# Mutational Note: A Designed Minibinder Against an Actinomycetota Thioesterase

The surface that the binder covers is built around one strand of the target, a thioesterase from Actinomycetota, with a short helical stretch beside it. The strand offers its backbone for pairing and displays a mixture of nonpolar, acidic and basic side chains. Every structure and every outcome described here is computed; none is measured.

Target sequence: MVDLTFQFMATDDRSEIQIRSRWGEIDSNGHMRNVAYLDISANSRMEFFNANGYTLTEFFGAGLGPVVLKDEIEYKREVRLAEDLTVTNELAGISEDNTRFIFRNQFIKANGKLACKISSLVAFFDLATRKMIAPPENLMKAILSLPRSEDFSTIAQ

Starting binder sequence, a 92-residue minibinder and the first parent sequence: DDELREALLEVVRKYPDDGVEVDVEEDGDRIRVRIRFFEDGEIKAEVILVLDPDGDIIAQIFDYKNDFVLTEEQQRLAREVAREVADALASQ

Modelled complex:
């Protein structure tokens, strides 16, 4: 497993994280693999929750499982080996019943150009009942502390 | 067209089960490749690849149906199918 979070420079709240592409993330043409973006997205999101008061231990203690229902990935520009990227965390949507969230990551090259944008529809499940639930108060607080995307909106049911 | 479809069928035939369906359609100047995973005749997950006119993948959509969670193997297969389709298109 490649640890993409070491040597990160980040804002205090982890809404932006610096990463460097690594050997295992690069395809045979020397460009970043498409699946690497999804791994970085998931890790960046969990790092944000951890830094903002809702840790992995708290997820397990609450019997709560985050489940990605849908990933949408837009590829804009290639990323090369050892290239530095800024990865943002944003909130792009909340359902009316607070059970589903759209989280957004933007992968930004050192020249300020967008390399990739990911939108993930995430629900939180009570692991015992397998039902979607609204997040516990501390997790909801962490989610709401995310910067809002410019296109933030309510998710239709 | 026939060559693309044959390449896609060969990707599907790599699976031990008959639980995968691949469709290709044009959407303006883009190509959409839809990969559906079935269990017991029911669609459990869907992957859509959006390709530009040069055959480069510009978007991917993974839809993991509400009451179904893809296994790690199924998720890996979806990504592998996506990669093999992109490689086939790039070689045209």
């Amino acid at each position: 497993m490649v640890d993409l979070t070491f040597q990160f420079m980040a804002t205090d709240d982890r809404s932006e994280i610096q990463i460097r592409s690594r050997w295992g993330e690069i395809d045979s043409n020397g460009h970043m693999r498409n699946v690497a973006y999804l791994d970085i997205s998931a890790n960046s999101r969990m790092e944000f929750f951890n830094a903002n008061g809702y840790t992995l231990t708290e997820f397990f203690g609450a019997g709560l499982g985050p489940v990605v229902l849908k990933d949408e990935i837009e590829y804009k520009r290639e990323v090369r080996l050892a290239e530095d990227l800024t990865v943002t965390n944003e909130l792009a949507g909340i359902s009316e019943d607070n059970t589903r969230f759209i989280f957004r990551n933007q992968f930004i090259k050192a020249n300020g150009k967008l390399a990739c944008k990911i939108s993930s529809l995430v629900a939180f499940f009570d692991l015992a009942t397998r039902k979607m639930i609204a997040p516990p108060e501390n997790l909801m607080k962490a989610i709401l502390s995310l910067p809002r995307s410019e296109d933030f909106s309510t998710i239709a049911q | 067209d026939d060559e693309l479809r044959e390449a896609l069928l060969e990707v599907v035939r790599k699976y031990p089960d008959d639980g995968v369906e691949v469709d290709v359609e044009e959407d303006g100047d883009r190509i959409r490749v839809r990969i559906r995973f079935f269990e017991d005749g029911e669609i459990k997950a869907e992957v859509i690849l959006v390709l530009d006119p040069d055959g480069d993948i510009i978007a991917q959509i993974f839809d993991y149906k509400n009451d179904f969670v893809l296994t790690e193997e199924q998720q890996r297969l979806a990504r592998e199918v996506a990669r093999e389709v992109a490689d086939a298109l790039a070689s045209q």

In the starting model, the binder's strand 4 runs along target residues Val68 to Tyr75. Backbone hydrogen bonds link binder Ile58, Gln60, Phe62 and Tyr64 to target Tyr75, Ile73, Asp71 and Leu69, respectively. Binder Ile57 and Ile61 add side-chain contacts, while Arg79, on helix 2, lies against target Val35.

## 1. Asp63 to Ser

The mutant carries one mutation, Asp63 to Ser, in strand 4. It ranks lower than the parent sequence, which is retained. Asp63 makes only marginal contact with target Leu69 and Lys70, and the mutant's own placement is too uncertain to read. Ser removes a negative charge near the basic Lys70, which may be part of the cost.

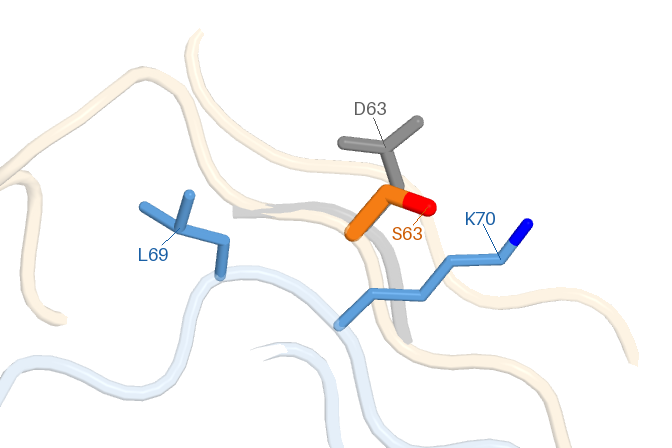
Asp63 to Ser in the binder, with the old side chain in gray, the new one in orange, and target Leu69 and Lys70 in blue. Here and below, any dashes link polar atoms that lie close in one sampled model; the text goes by what most predictions agree on, which may be fewer bonds.

## 2. Ile58 to Met, Gln60 to Ile, Asp63 to Glu, Tyr64 to Phe

This mutant combines Ile58 to Met, Gln60 to Ile, Asp63 to Glu and Tyr64 to Phe, all in strand 4. Together they are predicted to be harmful, and the parent sequence stands. In the parent, Gln60 hydrogen-bonds to target Tyr75, and Tyr64 hydrogen-bonds to target Asp71 while covering Val68, Leu69 and Lys70. The mutant's interface is not reliably modelled. Phe lacks the hydroxyl of Tyr, so a lost bond to Asp71 may contribute, but the four effects cannot be separated here.

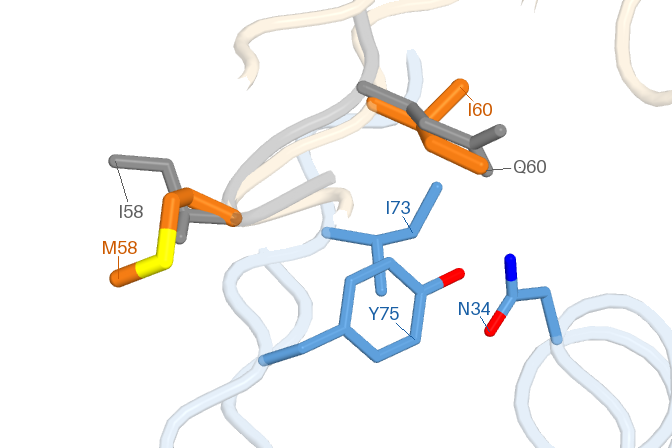
Gln60 to Ile and Ile58 to Met in the binder, near target Asn34, Ile73 and Tyr75.

## 3. Gln60 to Phe

Here Gln60 becomes Phe, mid-strand. The mutant ranks far lower, and the parent sequence is unchanged. Gln60 pairs with target Ile73 through its backbone, and its side chain both rests against Tyr75 and hydrogen-bonds to it. No trustworthy arrangement is predicted for Phe60. Its large, rigid ring may be hard to accommodate at this position.

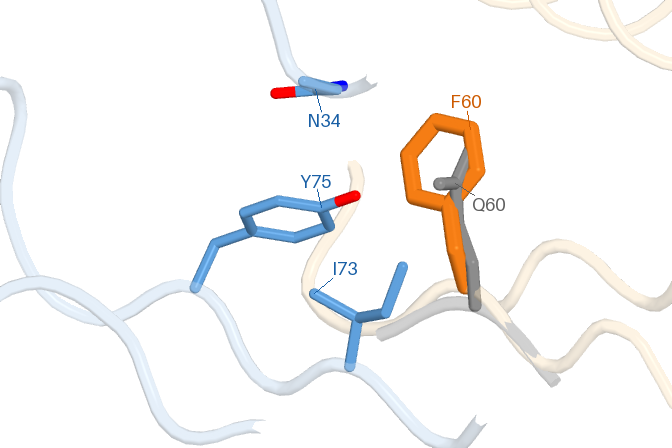
Gln60 to Phe in the binder, laid onto the earlier design's pose, near target Asn34, Ile73 and Tyr75.

## 4. Asp63 to Met, Asn66 to Tyr

Two mutations are made, Asp63 to Met in strand 4 and Asn66 to Tyr in the loop that follows. The pair is expected to hurt binding badly, so the parent sequence is kept. Asp63 only grazes target Leu69 and Lys70, and Asn66 has no lasting contact with the target. The mutant's contacts are not confidently predicted. Met, like Ser, lacks the negative charge that sits near Lys70; this may matter, though Tyr66 could be equally responsible.

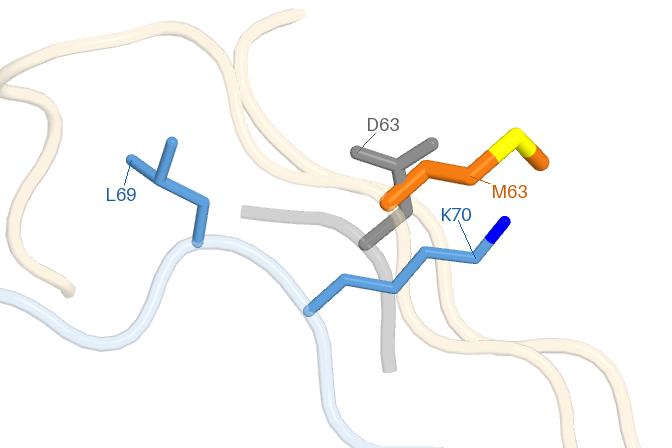
Asp63 to Met in the binder, laid onto the earlier design's pose, near target Leu69 and Lys70.

## 5. Asp17 to Pro, Ile57 to Leu, Phe62 to Ile, Gln75 to Gly

The mutations are Asp17 to Pro and Ile57 to Leu in loops, Phe62 to Ile in strand 4, and Gln75 to Gly in helix 2. This mutant ranks higher and becomes the parent sequence. Leu57 still rests against target Tyr75. Ile62 keeps its backbone bond to target Asp71 but gives up the side-chain contacts that Phe62 made with Leu38, Asp71 and Ile73. Gln60 also loses its packing against Tyr75. Positions 17 and 75 touch nothing steadily before or after. The contacts do not explain the gain, and no single mutation can be credited.

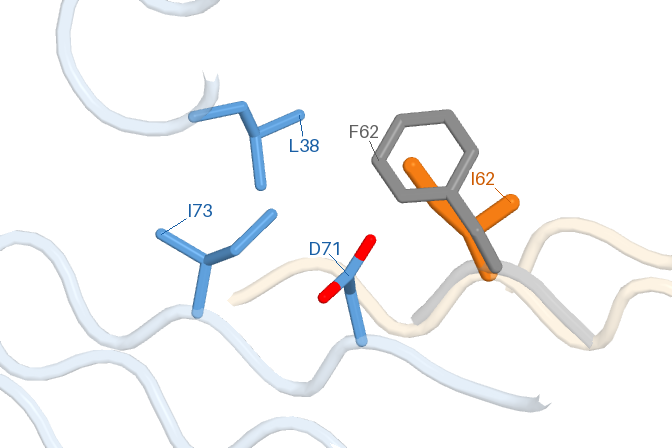
Phe62 to Ile in the binder, near target Leu38, Asp71 and Ile73.

## 6. Tyr64 to Gly, Glu72 to Pro

Tyr64 becomes Gly in strand 4, and the binder's Glu72 becomes Pro in helix 2. The mutant ranks lower, leaving the parent sequence in place. Tyr64 covers target Val68, Leu69 and Lys70 and hydrogen-bonds to Asp71; the binder's Glu72 has no steady partner on the target. The model gives no dependable view of the new interface. Gly has no side chain with which to replace Tyr's contacts, a likely factor, although the effect of Pro72 is not isolated.

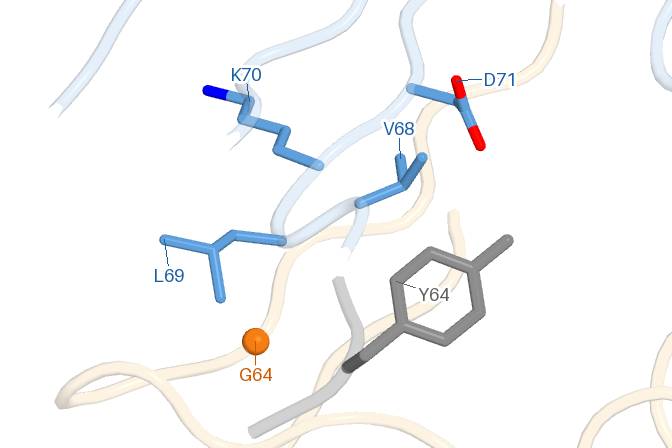
Tyr64 to Gly in the binder, near target Val68, Leu69, Lys70 and Asp71.

## 7. Ile61 to Gln, Ile62 to Met, Tyr64 to Glu, Asp67 to Ser

This mutant changes Ile61 to Gln, Ile62 to Met and Tyr64 to Glu in strand 4, and Asp67 to Ser in the adjoining loop. It is predicted to be severely harmful, and the parent sequence carries on. In the parent, Ile61 lies against target Lys70 and Glu72, Tyr64 makes its usual contacts, and Asp67 forms a salt bridge with target Arg130. The replacements cannot be placed with confidence. Glu64 would put a negative charge near target Asp71, a plausible source of repulsion within this combination.

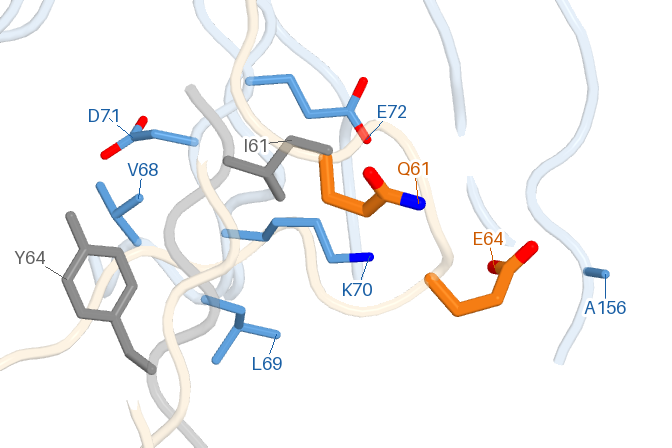
Tyr64 to Glu and Ile61 to Gln in the binder, laid onto the earlier design's pose, near target Val68, Leu69, Lys70, Asp71, Glu72 and Ala156.

## 8. Ile58 to Leu, Ala59 to Lys, Gln60 to Met

Three neighbours in strand 4 change: Ile58 to Leu, Ala59 to Lys and Gln60 to Met. The mutant is expected to help, and it becomes the parent sequence. Leu58 keeps the backbone bond to target Tyr75. Ala59 had little contact, whereas Lys59 reaches target Glu72 and Glu74 and forms a salt bridge with Glu72. Met60 loses the side-chain hydrogen bond to Tyr75 but packs against both Ile73 and Tyr75. Elsewhere, Leu57 gains contact with target Asn34, Arg83 with Val35, and the backbone of Ala90 with Asn29. A basic residue facing two acidic ones probably contributes, but the three mutations are not separated.

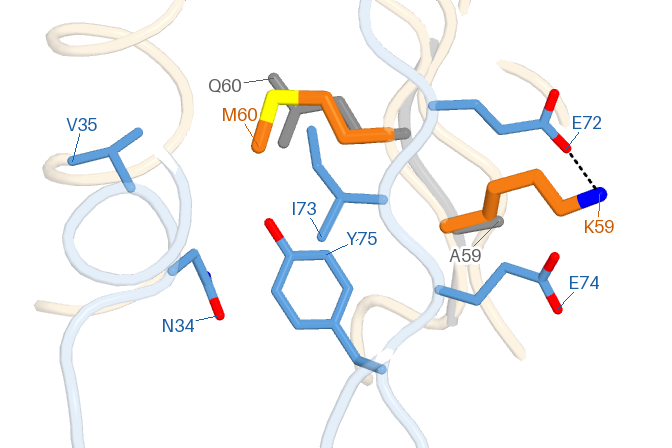
Gln60 to Met and Ala59 to Lys in the binder, near target Asn34, Val35, Glu72, Ile73, Glu74 and Tyr75.

## 9. Met60 to Lys, Ile62 to Gln, Phe68 to Leu

The mutations are Met60 to Lys and Ile62 to Gln in strand 4, with Phe68 to Leu in a loop. The mutant ranks lower, and the parent sequence is retained. Lys60 and Gln62 keep their backbone bonds to target Ile73 and Asp71, but Lys60 loses Met60's side-chain packing. Leu68 no longer reaches target Met132, as Phe68 did. The binder also shifts, bringing Asp63 against Lys70 while losing the contacts of Leu57 with Asn34, Arg83 with Val35 and Ala90 with Asn29. A charged Lys in place of nonpolar Met may account for part of the loss.

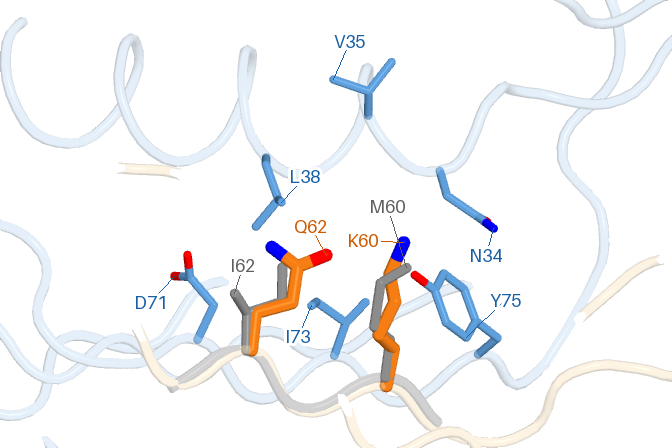
Met60 to Lys and Ile62 to Gln in the binder, near target Asn34, Val35, Leu38, Asp71, Ile73 and Tyr75.

## 10. Phe68 to Gln, Arg79 to Asp

Phe68 becomes Gln in a loop, and Arg79 becomes Asp in helix 2. The mutant is predicted to be helpful and becomes the parent sequence. Gln68 gives up the contact with target Met132. Arg79 has no steady contact in this parent, while the side chain of Asp79 hydrogen-bonds to both the backbone and the side chain of target Asn34. The pose shifts: Met60 now meets Val35 and Ile62 meets Leu38, while Arg83 and Ala90 lose their contacts. The polar match between Asp79 and Asn34 may underlie the gain, although Gln68 arrives with it.

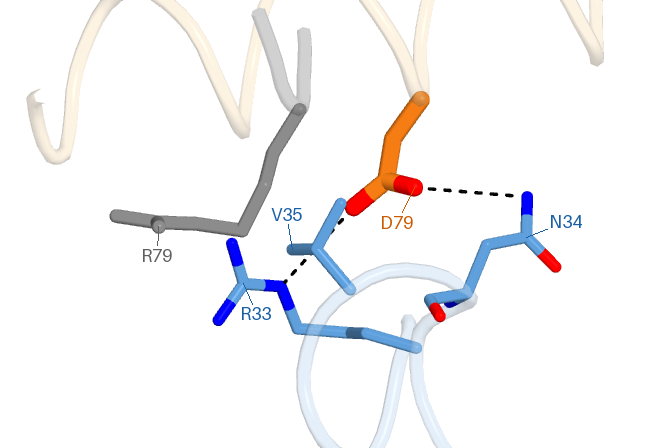
Arg79 to Asp in the binder, with the old binder laid onto the new pose, near target Arg33, Asn34 and Val35.

## 11. Leu57 to Ala, Leu58 to Ala, Asp67 to Pro

This mutant has Leu57 to Ala, Leu58 to Ala and Asp67 to Pro. It ranks far lower, so the parent sequence remains. Ala57 still touches target Tyr75 but loses Asn34, and Ala58 keeps its backbone bond to Tyr75. Pro67 gains contact with target Val67. Lys59 loses its packing against Glu74, Asp79 loses its bond to the backbone of Asn34, and the binder's Asp56 comes near the like-charged target Glu78. Ala's smaller nonpolar surface is a reasonable partial explanation, with Pro67 a possible confounder.

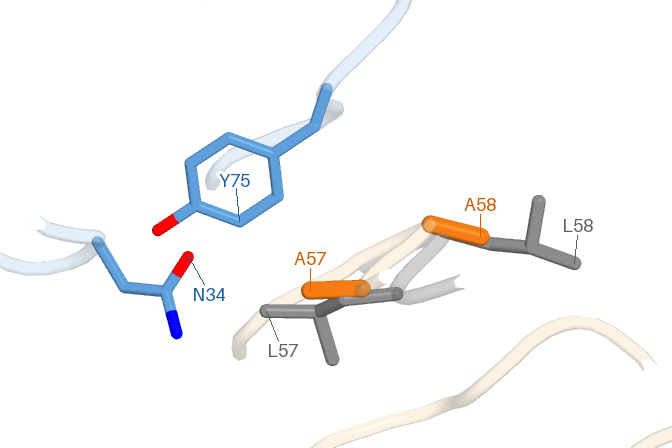
Leu58 to Ala and Leu57 to Ala in the binder, near target Asn34 and Tyr75.

## 12. Leu58 to Ala, Lys59 to Ala, Asp67 to Pro

The set is Leu58 to Ala, Lys59 to Ala and Asp67 to Pro. It is expected to hurt strongly, and the parent sequence does not change. Ala58 retains its backbone bond, and Pro67 again meets target Val67. Ala59 retains only slight contact with the target strand, without the salt bridge to Glu72. Ile61 loses Lys70, Ile62 loses Leu38, and Asp79 loses the backbone of Asn34. Ala cannot supply Lys59's positive charge, which probably adds to the combined penalty.

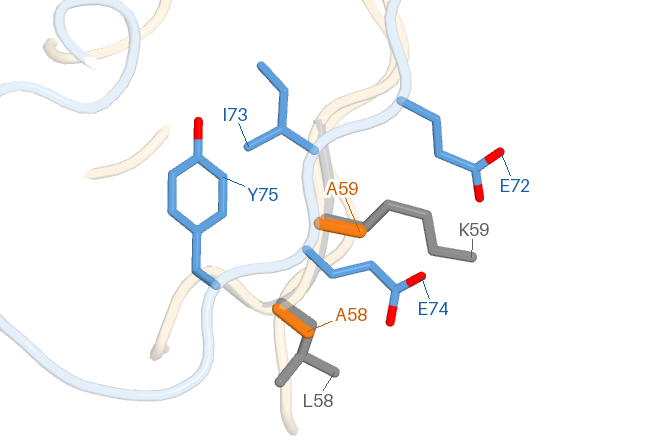
Lys59 to Ala and Leu58 to Ala in the binder, near target Glu72, Ile73, Glu74 and Tyr75.

## 13. Lys59 to Glu, Met60 to Phe, Ile62 to Ser

Lys59 becomes Glu, Met60 becomes Phe and Ile62 becomes Ser, all in strand 4. The mutant ranks far lower, and the parent sequence holds. Glu59 loses the salt bridge and most of its contact. Phe60 packs against target Asn34, Ile73 and Tyr75 but no longer Val35, and Ser62 keeps its backbone bond while losing Leu38. The backbone of Gly75 gains a bond to Asn34, whereas Leu57 loses contact with that residue and Asp79 loses its bond to the Asn34 backbone. Glu59 faces acidic Glu72 and Glu74, so repulsion is a likely contributor, though not an isolated one.

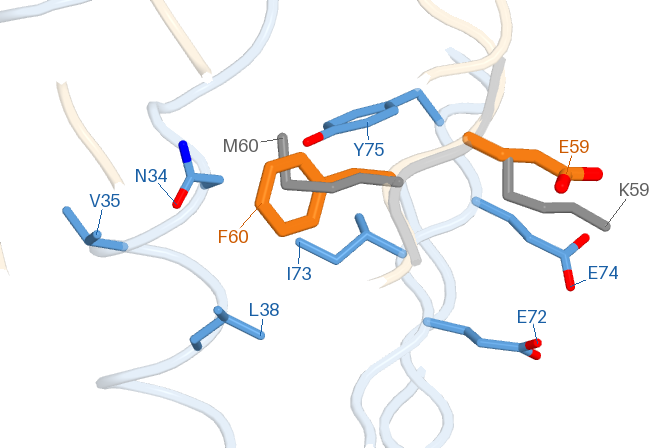
Met60 to Phe and Lys59 to Glu in the binder, near target Asn34, Val35, Leu38, Glu72, Ile73, Glu74 and Tyr75.

## 14. Leu57 to Glu

The only mutation is Leu57 to Glu, in the loop before strand 4. It is predicted to be strongly harmful, and the parent sequence is kept. Leu57 packs against target Asn34 and Tyr75; Glu57 instead forms a salt bridge with target Lys76. Leu58 gains Tyr75 and Met60 gains Asn34, but Met60 loses Val35, Ile61 loses Glu72 and Ile62 loses Leu38. The new salt bridge apparently does not repay the loss of nonpolar packing.

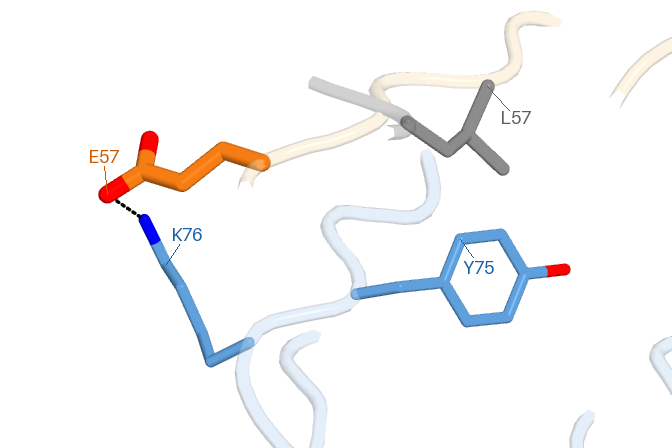
Leu57 to Glu in the binder, with the old binder laid onto the new pose, near target Tyr75 and Lys76.

## 15. Asp67 to Arg

The only mutation is Asp67 to Arg, in the loop after strand 4. The mutant ranks higher and becomes the parent sequence. Asp67 has no steady contact in this parent, whereas Arg67 lies against target Val67 and Phe125. The longer side chain probably helps it reach this patch.

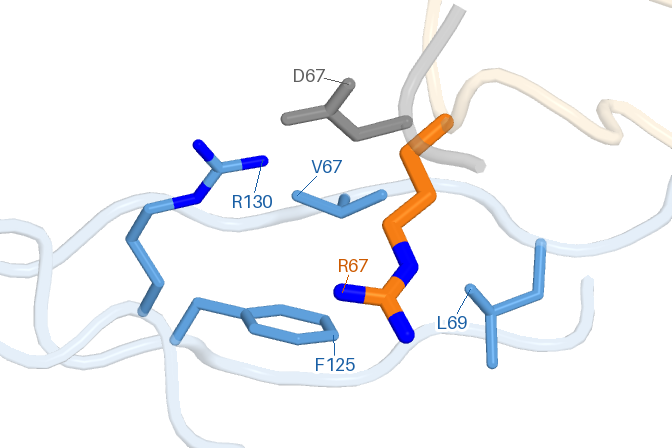
Asp67 to Arg in the binder, near target Val67, Leu69, Phe125 and Arg130.

## 16. Leu8 to Ala, Asp63 to Ser

Leu8 becomes Ala in helix 1, and Asp63 becomes Ser in strand 4. The mutant ranks lower, and the parent sequence stays. Position 8 touches nothing steadily on the target in either form. Ser63 has slight contact with target Leu69 and Lys70, where Asp63 has slight contact with Leu69 alone. Asp79 loses its bond to the side chain of Asn34. Removing a negative charge near Lys70 may again be unfavorable, but the contribution of Ala8 is unknown.

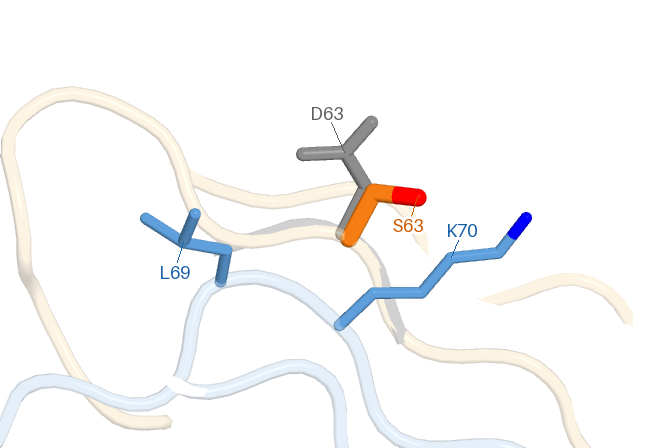
Asp63 to Ser in the binder, near target Leu69 and Lys70.

## 17. Tyr64 to Phe

Tyr64 alone is changed, to Phe. The mutant is expected to hurt binding severely, and the parent sequence is retained. Phe64 keeps the backbone bond to target Leu69 and the packing against Val68, Leu69, Lys70 and Asp71. Only the side-chain hydrogen bond to Asp71 disappears, which suggests that the Tyr hydroxyl matters.

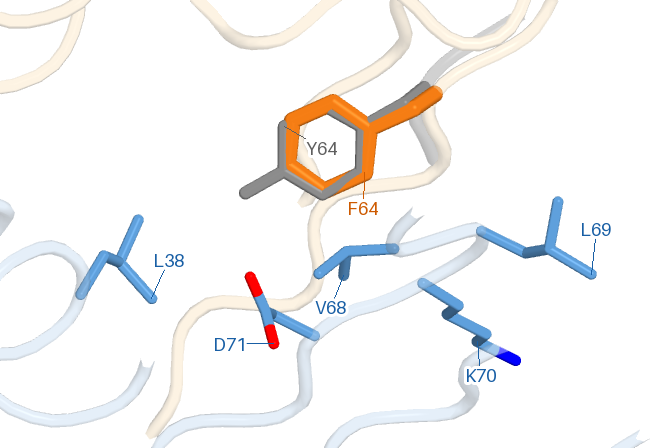
Tyr64 to Phe in the binder, near target Leu38, Val68, Leu69, Lys70 and Asp71.

## 18. Lys14 to Arg, Glu25 to Arg, Arg67 to Met, Asp79 to Arg

The mutations are Lys14 to Arg in helix 1, Glu25 to Arg in strand 1, Arg67 to Met in a loop and Asp79 to Arg in helix 2. The mutant ranks far lower, so the parent sequence stands. Positions 14 and 25 have no steady target contact in either form. Met67 loses target Val67 and Phe125. Arg79 loses Asp79's salt bridge with target Arg33, its bonds to Asn34 and its contact with Val35; Met60 and Ile62 also lose Val35 and Leu38. Arg79 and target Arg33 carry like charges, a probable contributor within this set.

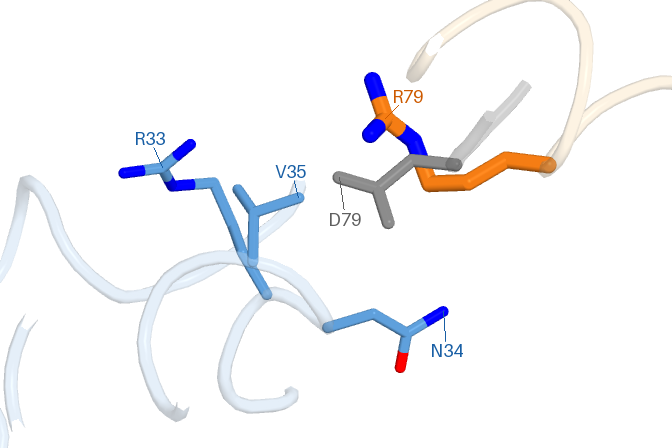
Asp79 to Arg in the binder, near target Arg33, Asn34 and Val35.

## The final design

The best design overall is the mutant from section 15, predicted to rank far higher than the starting sequence, with a confidently modelled interface.

Final binder sequence: DDELREALLEVVRKYPPDGVEVDVEEDGDRIRVRIRFFEDGEIKAEVILVLDPDGDLLKMIIDYKNRQVLTEEQGRLADEVAREVADALASQ

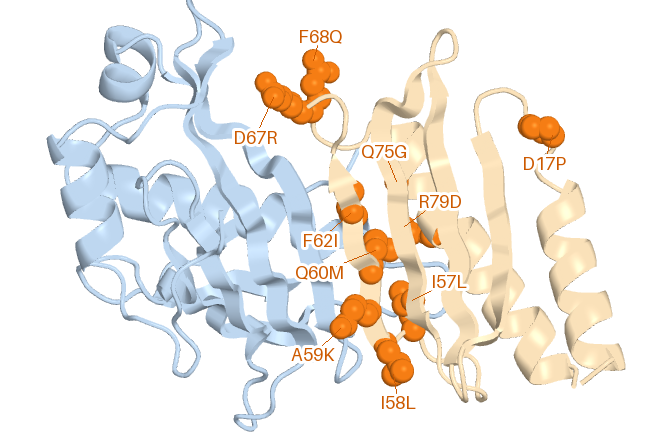
The whole final complex, with the target in pale blue, the binder in pale orange, and the side chains that differ from the start as orange spheres.

## What this target wants from a binder

The predictions favor a binder strand paired with target residues Leu69 to Tyr75, but backbone pairing alone is not enough: several mutants keep it and still rank far lower.

Position 64 has the clearest requirement. Tyr is favored for both its ring and its hydroxyl, and Phe alone is predicted to be costly. Position 57 favors a nonpolar side chain, with Leu in the best design; Glu alone is harmful there despite a new salt bridge. Position 63 favors Asp near target Lys70, since Ser alone ranks lower. At position 67, Arg helps on its own by reaching Val67 and Phe125.

Other lessons rest on combined mutations and remain tentative. Lys appears to suit position 59, opposite target Glu72 and Glu74, where Ala and Glu appear only in harmful sets. Met at position 60 belongs to a helpful set; Phe was harmful alone when it replaced the original Gln. Ile is retained at positions 61 and 62, and polar replacements occur only in lower-ranking sets. Asp at position 79 suits target Arg33 and Asn34, while a return to Arg accompanies a large predicted loss.

The predictions therefore advise against acidic side chains facing Glu72 and Glu74, against charge in place of the nonpolar contact at position 57, and against removing the Tyr64 hydroxyl.